Scientist: The target is a TauD/TfdA-like domain-containing protein from Pseudomonadota.

Target sequence: MEDAMKITQLSNVMGAEVTGVDLSQPLSSNDRRQLYQAFLDHLLLCVRDQRFADVGVFLDAARNFGEPKVQHLESYRSDKNPEAGVVSSEDRDVKDGKRIIRGTMFHTDESFIAAPPKATVLYAVQIPGRGGDTRYVNMRRAYEALDDRTKEEIDKLTAIHYYGKKREGRKVPSLTDEQMKSTPPVEHPVVRKHEETGVKALYVHETMTDYIVSMEPSASEALLRRLYDHSAHNPQFQYHHQWRTGDFVIWDNRATLHAATADYAENERRLMYRTMIKGRPTR

Starting minibinder sequence: FNFEEDFNKLKDHFREVLQGWGLSDETIEELIKQVRKEAEKKNFKSFRELKEFMILFFMRYLQ

Folding the sequences together gives this model.
């Protein structure tokens, strides 16, 4: 195999396609540096036509980008590789047997912890004949597109990210104050400075961002809605990835949001290997 | 730290969280059974460790 690695844009918004590289084999130092820089530049890489023999090979490929995190859900964990999961479309609601497709709201992974994963990696083992795109939002470009007044308004704000935030008026969970403090809601900047590039991105999402600190509740809600309408709900910042079997995709959680699309036939399988790459506390 | 007591309190907490995500009660109870099985394989030393494990288990399922 002597095809040169080729990196080209996937869209006008974000993402790069990579061909001519086999991640199942050790990479040269130069190729690894070039891939990592392209990941930083484009926020998402799609390395085409990968054929991983097992989850262990997938994890070795992912280690070119950083250290994988341990997975805890049995359906996501291999017998010998706890850092990897298997994501399948075969989950069914126990009550009515309807298919459950998860992650359909725009989100960034694990913002409810102090050091969210810097990246998430998926490898497409089996893809439906139609549908099942992953939708992405370029939150770096969304920040860049804000006017200067808005940038000044939000540049020093922080927000609480919490897995247990109120949804549709539901009650707050019934833990004691001491039990809540053991793993408290996490404060992150509204504008995240990327620890490797220094470039700013909006770091808010409807899934886990609860409220902006030190702001009156109604003002916080209004500002967050304005930011969501500007960013996640704005098609100009979106990239829709059409999966192919053998795609190895990594995206930068520090500067993007993503969401699954539940638009493929119930009898079709969507099967992925997944891992998350360790990150650092936000700045 | 008492695994049975602390797990039961966390179970009630996460039941309400998962209901907020729109899962049926039946699916929630199945997930609770699964997280219990996984938690029993661990040697947690504190409420914090158990809570962190359950947070990651459920949120990675939802993500």
């Amino acid at each position: 195999m002597e095809d040169a690695m080729k990196i080209t844009q996937l869209s006008n918004v974000m993402g790069a396609e990579v061909t001519g590289v086999d991640l199942s084999q050790p990479l040269s130092s130069n190729d690894r540096r070039q891939l990592y820089q392209a990941f930083l530049d484009h926020l998402l890489l799609c390395v085409r036509d990968q054929r991983f023999a097992d989850v262990g090979v997938f994890l070795d490929a992912a280690r070119n980008f950083g250290e994988p995190k341990v997975q805890h859900l049995e359906s996501y964990r291999s017998d010998k590789n706890p850092e990897a999961g298997v994501v399948s479309s075969e989950d069914r609601d126990v009550k009515d047997g309807k298919r459950i497709i998860r992650g359909t709201m725009f989100h960034t992974d694990e913002s409810f912890i102090a050091a969210p994963p810097k990246a998430t990696v998926l490898y497409a083992v089996q893809i439906p004949g139609r549908g099942g795109d992953t939708r992405y939002v370029n939150m770096r470009r969304a920040y860049e597109a804000l006017d200067d007044r808005t940038k000044e308004e939000i540049d020093k704000l922080t927000a609480i990210h919490y897995y247990g935030k109120k949804r549709e008026g539901r009650k707050v969970p019934s833990l004691t104050d001491e039990q809540m403090k053991s793993t408290p809601p996490v404060e992150h900047p509204v504008v995240r400075k990327h620890e490797e590039t220094g470039v700013k991105a909006l770091y808010v999402h409807e899934t886990m961002t609860d409220y902006i600190v030190s702001m009156e509740p109604s003002a916080s809600e209004a500002l967050l809605r304005r930011l969501y309408d500007h960013s996640a709900h704005n098609p100009q910042f979106q990239y829709h990835h059409q999966w192919r079997t053998g795609d190895f995709v990594i995206w930068d959680n520090r500067a993007t949001l993503h969401a699954a699309t539940a638009d493929y036939a119930e009898n079709e399988r969507r099967l992925m290997y997944r891992t998350m790459i360790k990150g650092r506390p936000t700045r | 730290f008492n695994f049975e007591e602390d797990f039961n309190k966390l179970k009630d907490h996460f039941r309400e969280v998962l209901q907020g995500w729109g899962l049926s009660d039946e699916t929630i109870e199945e997930l609770i059974k699964q997280v219990r099985k996984e938690a029993e394989k661990k040697n947690f030393k504190s409420f914090r460790e158990l809570k962190e494990f359950m947070i990651l288990f459920f949120m990675r399922y939802l993500q």

Colleague: All structures and outcomes here are computed, with no experimental backing.

Scientist: Should the binder variant with E26W and E52S bind worse than the starting design?

Colleague: Yes, it is predicted to bind far worse. Binder Glu26 rests against target Val94 and Lys95, and Glu52 against Thr183. With bulky tryptophan and small serine in their places, no reliable pose emerges, so the cause is unclear.

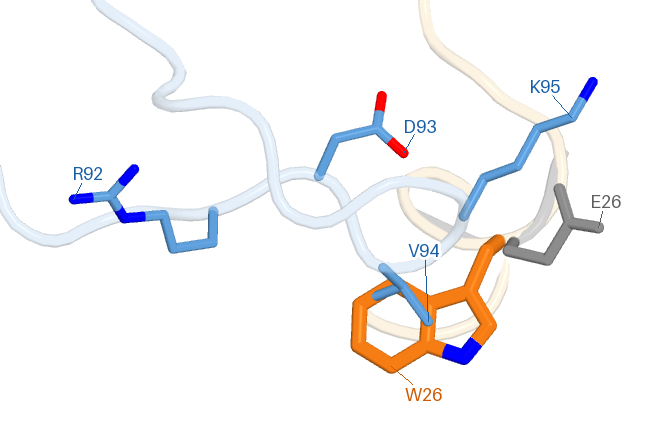
E26W is overlaid on the earlier pose near target Val94 and Lys95, with the old side chain gray, the new one orange and target residues blue. Only one of the repeated predictions is pictured each time, with dashes for its possible hydrogen bonds; the text goes by what most predictions agree on, which may be fewer bonds.

Scientist: In the model, do M59D and R60K tighten or loosen the complex?

Colleague: They loosen it greatly, leaving the binder's placement uncertain. Binder Met59 packs against target Phe112 and Tyr163, while Arg60 forms a salt bridge with Glu110. A charged aspartate probably suits that aromatic surface poorly, though lysine may contribute too.

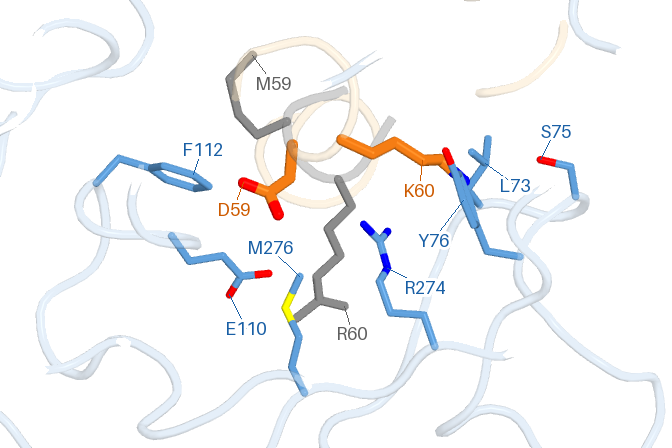
M59D and R60K are overlaid on the earlier pose near target Glu110 and Phe112.

Scientist: Do E30N and L62G sacrifice predicted binding strength?

Colleague: Yes, a great deal, and no dependable pose remains. Binder Glu30 touches target Val94, and Leu62 shares a backbone hydrogen bond with Gly103. Glycine could make that bond too, but its flexibility may unsettle the end of the third helix.

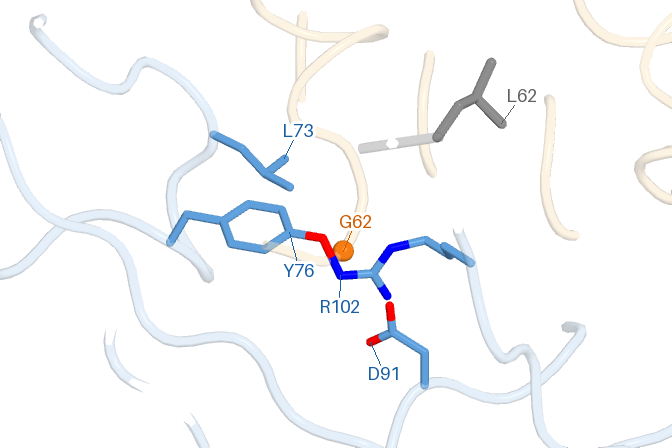
L62G is overlaid on the earlier pose near target Leu73 and Arg102.

Scientist: Should I expect S24G, F47Y and Q63Y to leave binding intact?

Colleague: No, the prediction changes for the worse. Binder Ser24 hydrogen-bonds to target Asp93, Phe47 lies against Gln179, and Gln63 touches His107 and Asp109. Glycine lacks serine's hydroxyl, which may matter, but the new pose is too uncertain to single out a cause.

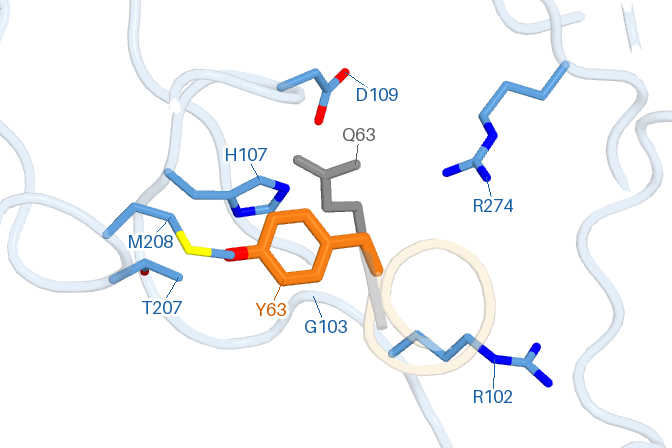
Q63Y is shown near target His107 and Asp109.

Scientist: How does the variant with H13F, V17E and W21A fare?

Colleague: Far worse in the prediction, with no convincing placement. In the binder's first helix, His13 hydrogen-bonds to target Tyr163, Val17 packs on that same residue, and Trp21 lies against Arg167, Thr207 and Met208. Losing a polar group, adding a charge and removing a large ring could each hurt.

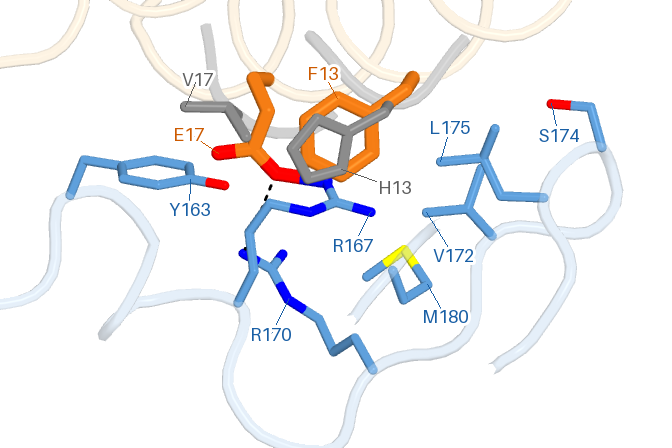
H13F and V17E are shown near target Tyr163 and Leu175.

Scientist: Do K51F and Q63L weaken or strengthen predicted binding?

Colleague: They strengthen it greatly, and both enter the running best. Binder Lys51 hydrogen-bonds to target Gln179, Met180 and Thr183, whereas Phe51 only grazes Tyr163, Leu175 and Ser182. Leu63 keeps glutamine's contact with target His107, adds Thr207, and bonds through its backbone to Arg274. Binder Trp21 also gains a hydrogen bond to the Tyr163 backbone. Nonpolar side chains may be easier to bury here, but neither substitution can be credited alone.

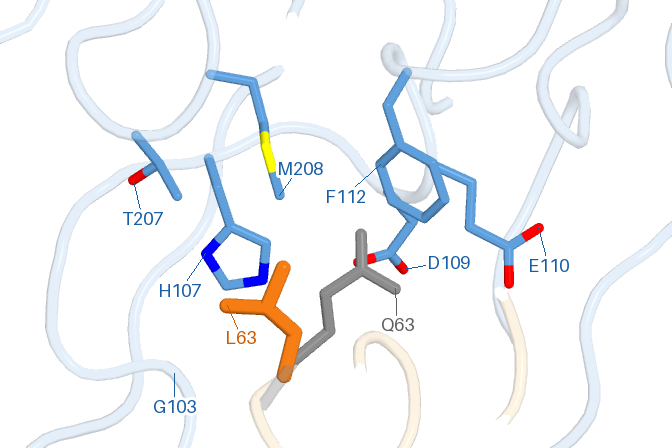
Q63L is shown near target His107 and Thr207.

Scientist: Should the F57V and R60F variant bind worse than the running best?

Colleague: Yes, far worse by prediction. Binder Val57 touches target His72 and Leu73, where Phe57 now has no lasting contact. Phe60 packs on target Gln71 and Arg274 but loses arginine's salt bridge to Glu110, and binder Leu63 leaves Thr207. A side chain unable to hydrogen-bond may suit position 60 poorly, though valine could share the blame.

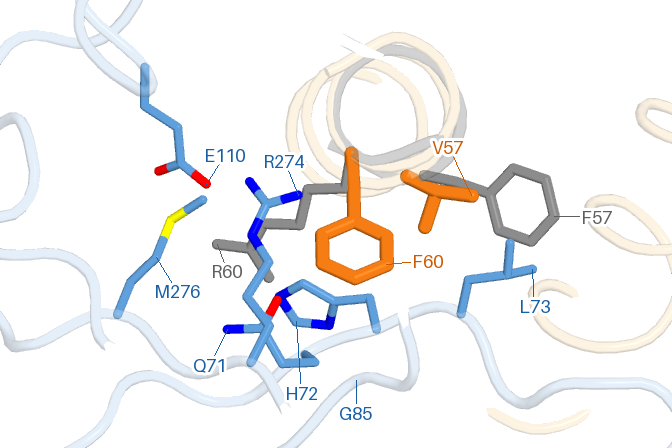
F57V and R60F are shown near target Gln71, His72 and Leu73.

Scientist: Do V17Q and E52D tighten or loosen the modelled complex?

Colleague: They loosen it considerably. Binder Val17 packs against target Tyr163 and Val172, while Gln17 keeps only Tyr163, and binder His13 stops packing there. Asp52 loses glutamate's faint touch on target Thr183. Despite some new packing elsewhere, polar glutamine may fit this nonpolar patch badly, and aspartate is less favorable in a helix.

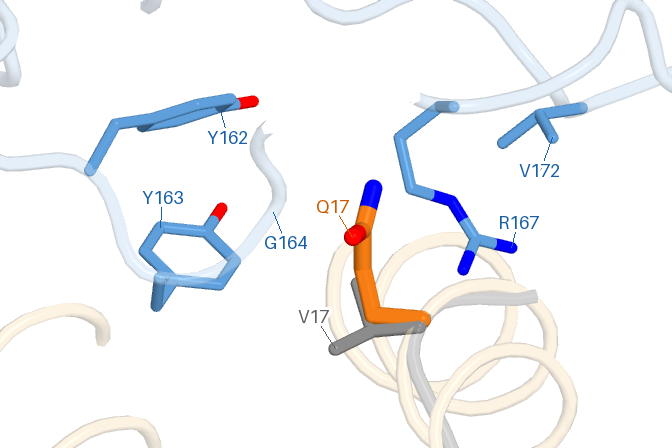
V17Q is shown near target Tyr163 and Val172.

Scientist: Is binding strength sacrificed with E16D and Q34R?

Colleague: Yes, the predicted loss is large. Binder Glu16 only brushes target Val172 and Pro173, whereas Asp16 forms salt bridges with Arg167 and Arg170. Arg34 reaches target Ile100, where glutamine has no stable contact. But the binder shifts, so its Trp21 leaves Arg167 and its Ser24 leaves Asp93 and Lys95. The new salt bridges apparently don't make up for that.

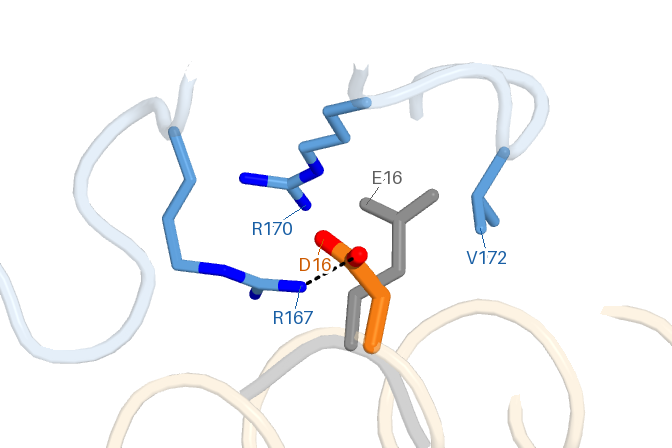
E16D is shown near target Arg167 and Arg170, with the old binder overlaid on the new pose.

Scientist: Would H13Y, E30M and F57Y leave binding intact, or change it?

Colleague: They change it for the better in the model, and all join the running best. Binder Tyr13 keeps histidine's contacts with target Tyr163 and Leu175, adds a hydrogen bond to Tyr162, and packs on Pro173, Ser174 and Gln179. Met30 touches target Val94 as glutamate does, and Tyr57 picks up Leu73. The longer ring and hydroxyl at position 13 offer a plausible explanation, though that substitution isn't isolated.

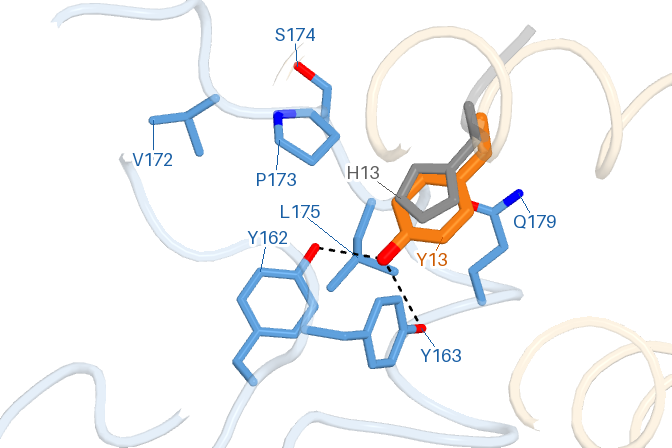
H13Y is shown near target Tyr162, Tyr163 and Leu175.

Scientist: How does G22N with F47I compare with the running best?

Colleague: It is predicted to fare worse. Binder Phe47 covers target Glu178, Gln179 and Ser182, but isoleucine only skims the latter two. Asn22 loses glycine's marginal contact with target Arg170, and binder Trp21 loses its hydrogen bond to Tyr163. The broad ring may cover that target helix better, or the binder's loop may need glycine's flexibility.

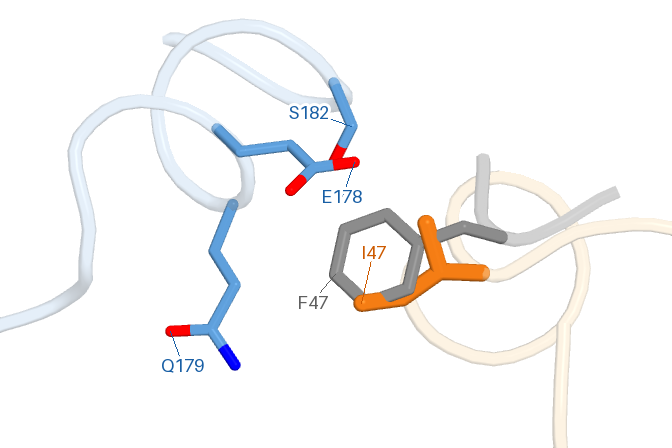
F47I is shown near target Glu178, Gln179 and Ser182.

Scientist: Do W21I and R60F weaken or strengthen binding?

Colleague: They weaken predicted binding sharply, leaving no trustworthy pose. Isoleucine has neither the breadth of binder Trp21 nor the ring NH that bonds to target Tyr163. Phenylalanine cannot reproduce the side-chain bonds from binder Arg60 to target Val70 and Glu110. Either loss could be responsible.

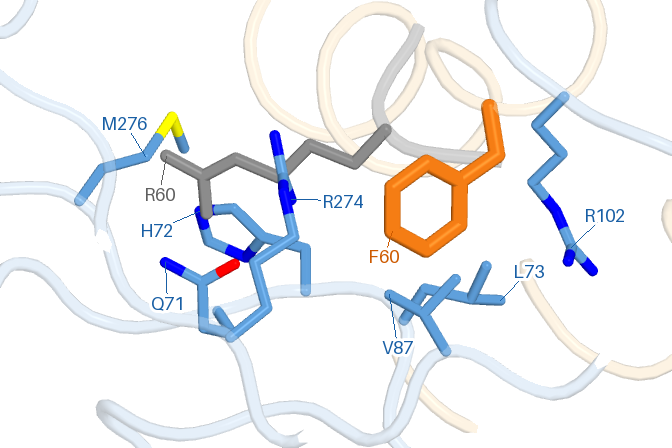
R60F is shown near target Gln71, His72 and Leu73.

Scientist: Should V17I with S24K bind worse than the running best?

Colleague: Yes, far worse in the prediction, with the pose unresolved. Binder Val17 sits against target Tyr163 and Pro173, where even an extra carbon might crowd. Lysine replaces the short Ser24, which bonds to target Asp93, and may bring positive charge close to Lys95.

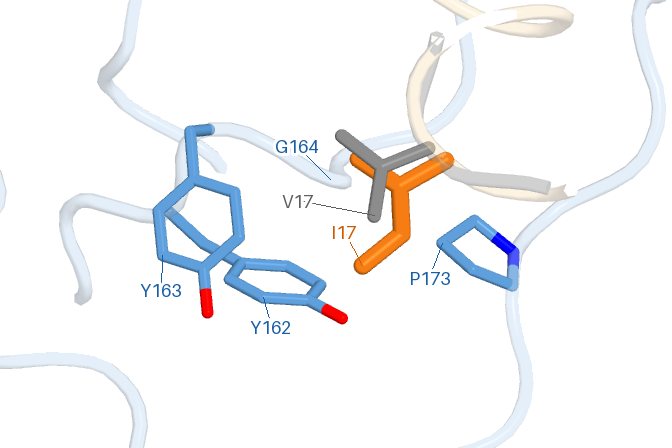
V17I is overlaid on the earlier pose near target Tyr163 and Pro173.

Scientist: Does the modelled complex tighten or loosen with F14H and L62K?

Colleague: It loosens markedly, and the binder finds no clear position. Binder Phe14 packs against target Tyr163, and Leu62 bonds to Gly103 through its backbone. Both replacements are more polar, which could disturb the interface or the binder's own fold.

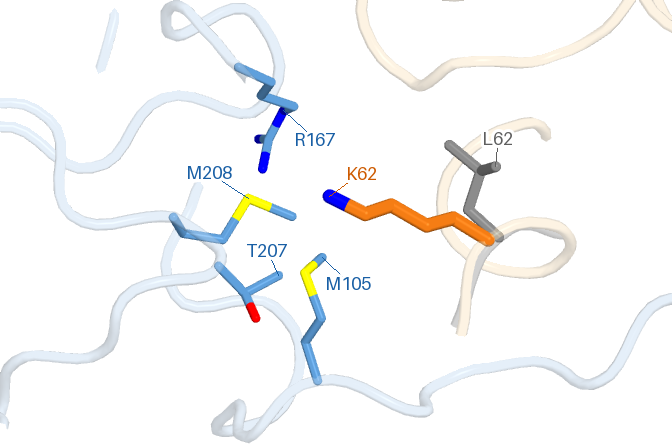
L62K is overlaid on the earlier pose near target Arg167, Thr207 and Met208.

Scientist: Do E38V and R60E sacrifice binding strength?

Colleague: No, predicted strength improves, and both are kept. Binder Val38 still touches target Glu74, without glutamate's like charge. Glu60 gives up arginine's salt bridge and sits near the negative target Glu110, but it escapes the repulsion from Lys69, packs along Gln71, His72 and Leu73, and hydrogen-bonds to the His72 and Leu73 backbone. So the salt bridge is dispensable here, and those new bonds, the relief at position 38, or both may explain the gain.

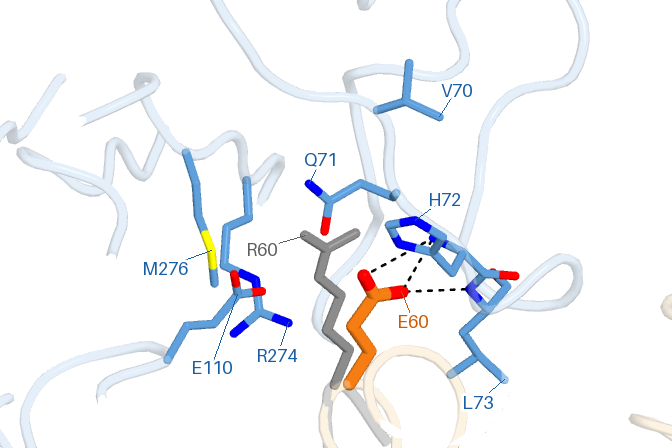
R60E is shown near target His72, Leu73 and Glu110.

Scientist: Which design is best overall?

Colleague: That last variant, carrying H13Y, E30M, E38V, K51F, F57Y, R60E and Q63L. It is predicted to bind far better than the start, with a confidently modelled interface.

Final sequence: FNFEEDFNKLKDYFREVLQGWGLSDETIEMLIKQVRKVAEKKNFKSFRELFEFMILYFMEYLL

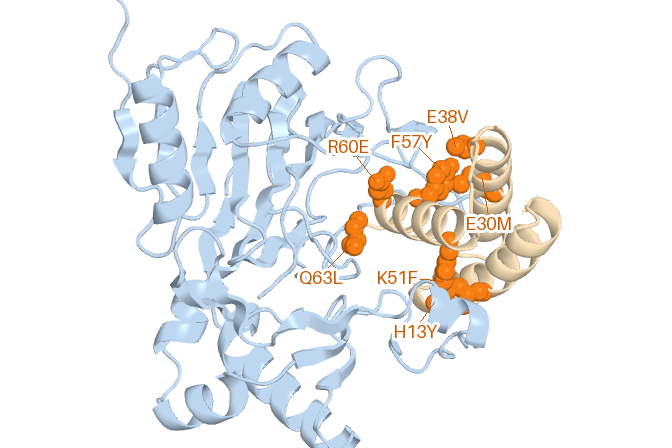
The final complex shows the target in pale blue, the binder in pale orange and the changed side chains as orange spheres.

Scientist: What does this target want from a binder?

Colleague: The predictions favor aromatic and nonpolar side chains around target Tyr163 and Phe112, supplied by binder Tyr13, Phe14, Val17, Trp21, Ile55, Leu56 and Met59. Binder Phe47 and Phe51 cover the target helix around Gln179, Tyr57 meets Leu73, and Leu63 meets His107. Short polar binder residues, Ser24 and Thr27, bond to target Asp93. Position 60 appears to want a hydrogen-bonding side chain, such as glutamate facing the target's His72 and Leu73 backbone, and position 38 an uncharged one beside Glu74.

The predictions disfavor variants that shrink binder Trp21, put polar residues at 14, 17 or 59, replace Ser24 or Leu62, or gain salt bridges while displacing the binder. Because the substitutions always come in combination, each preference remains an inference.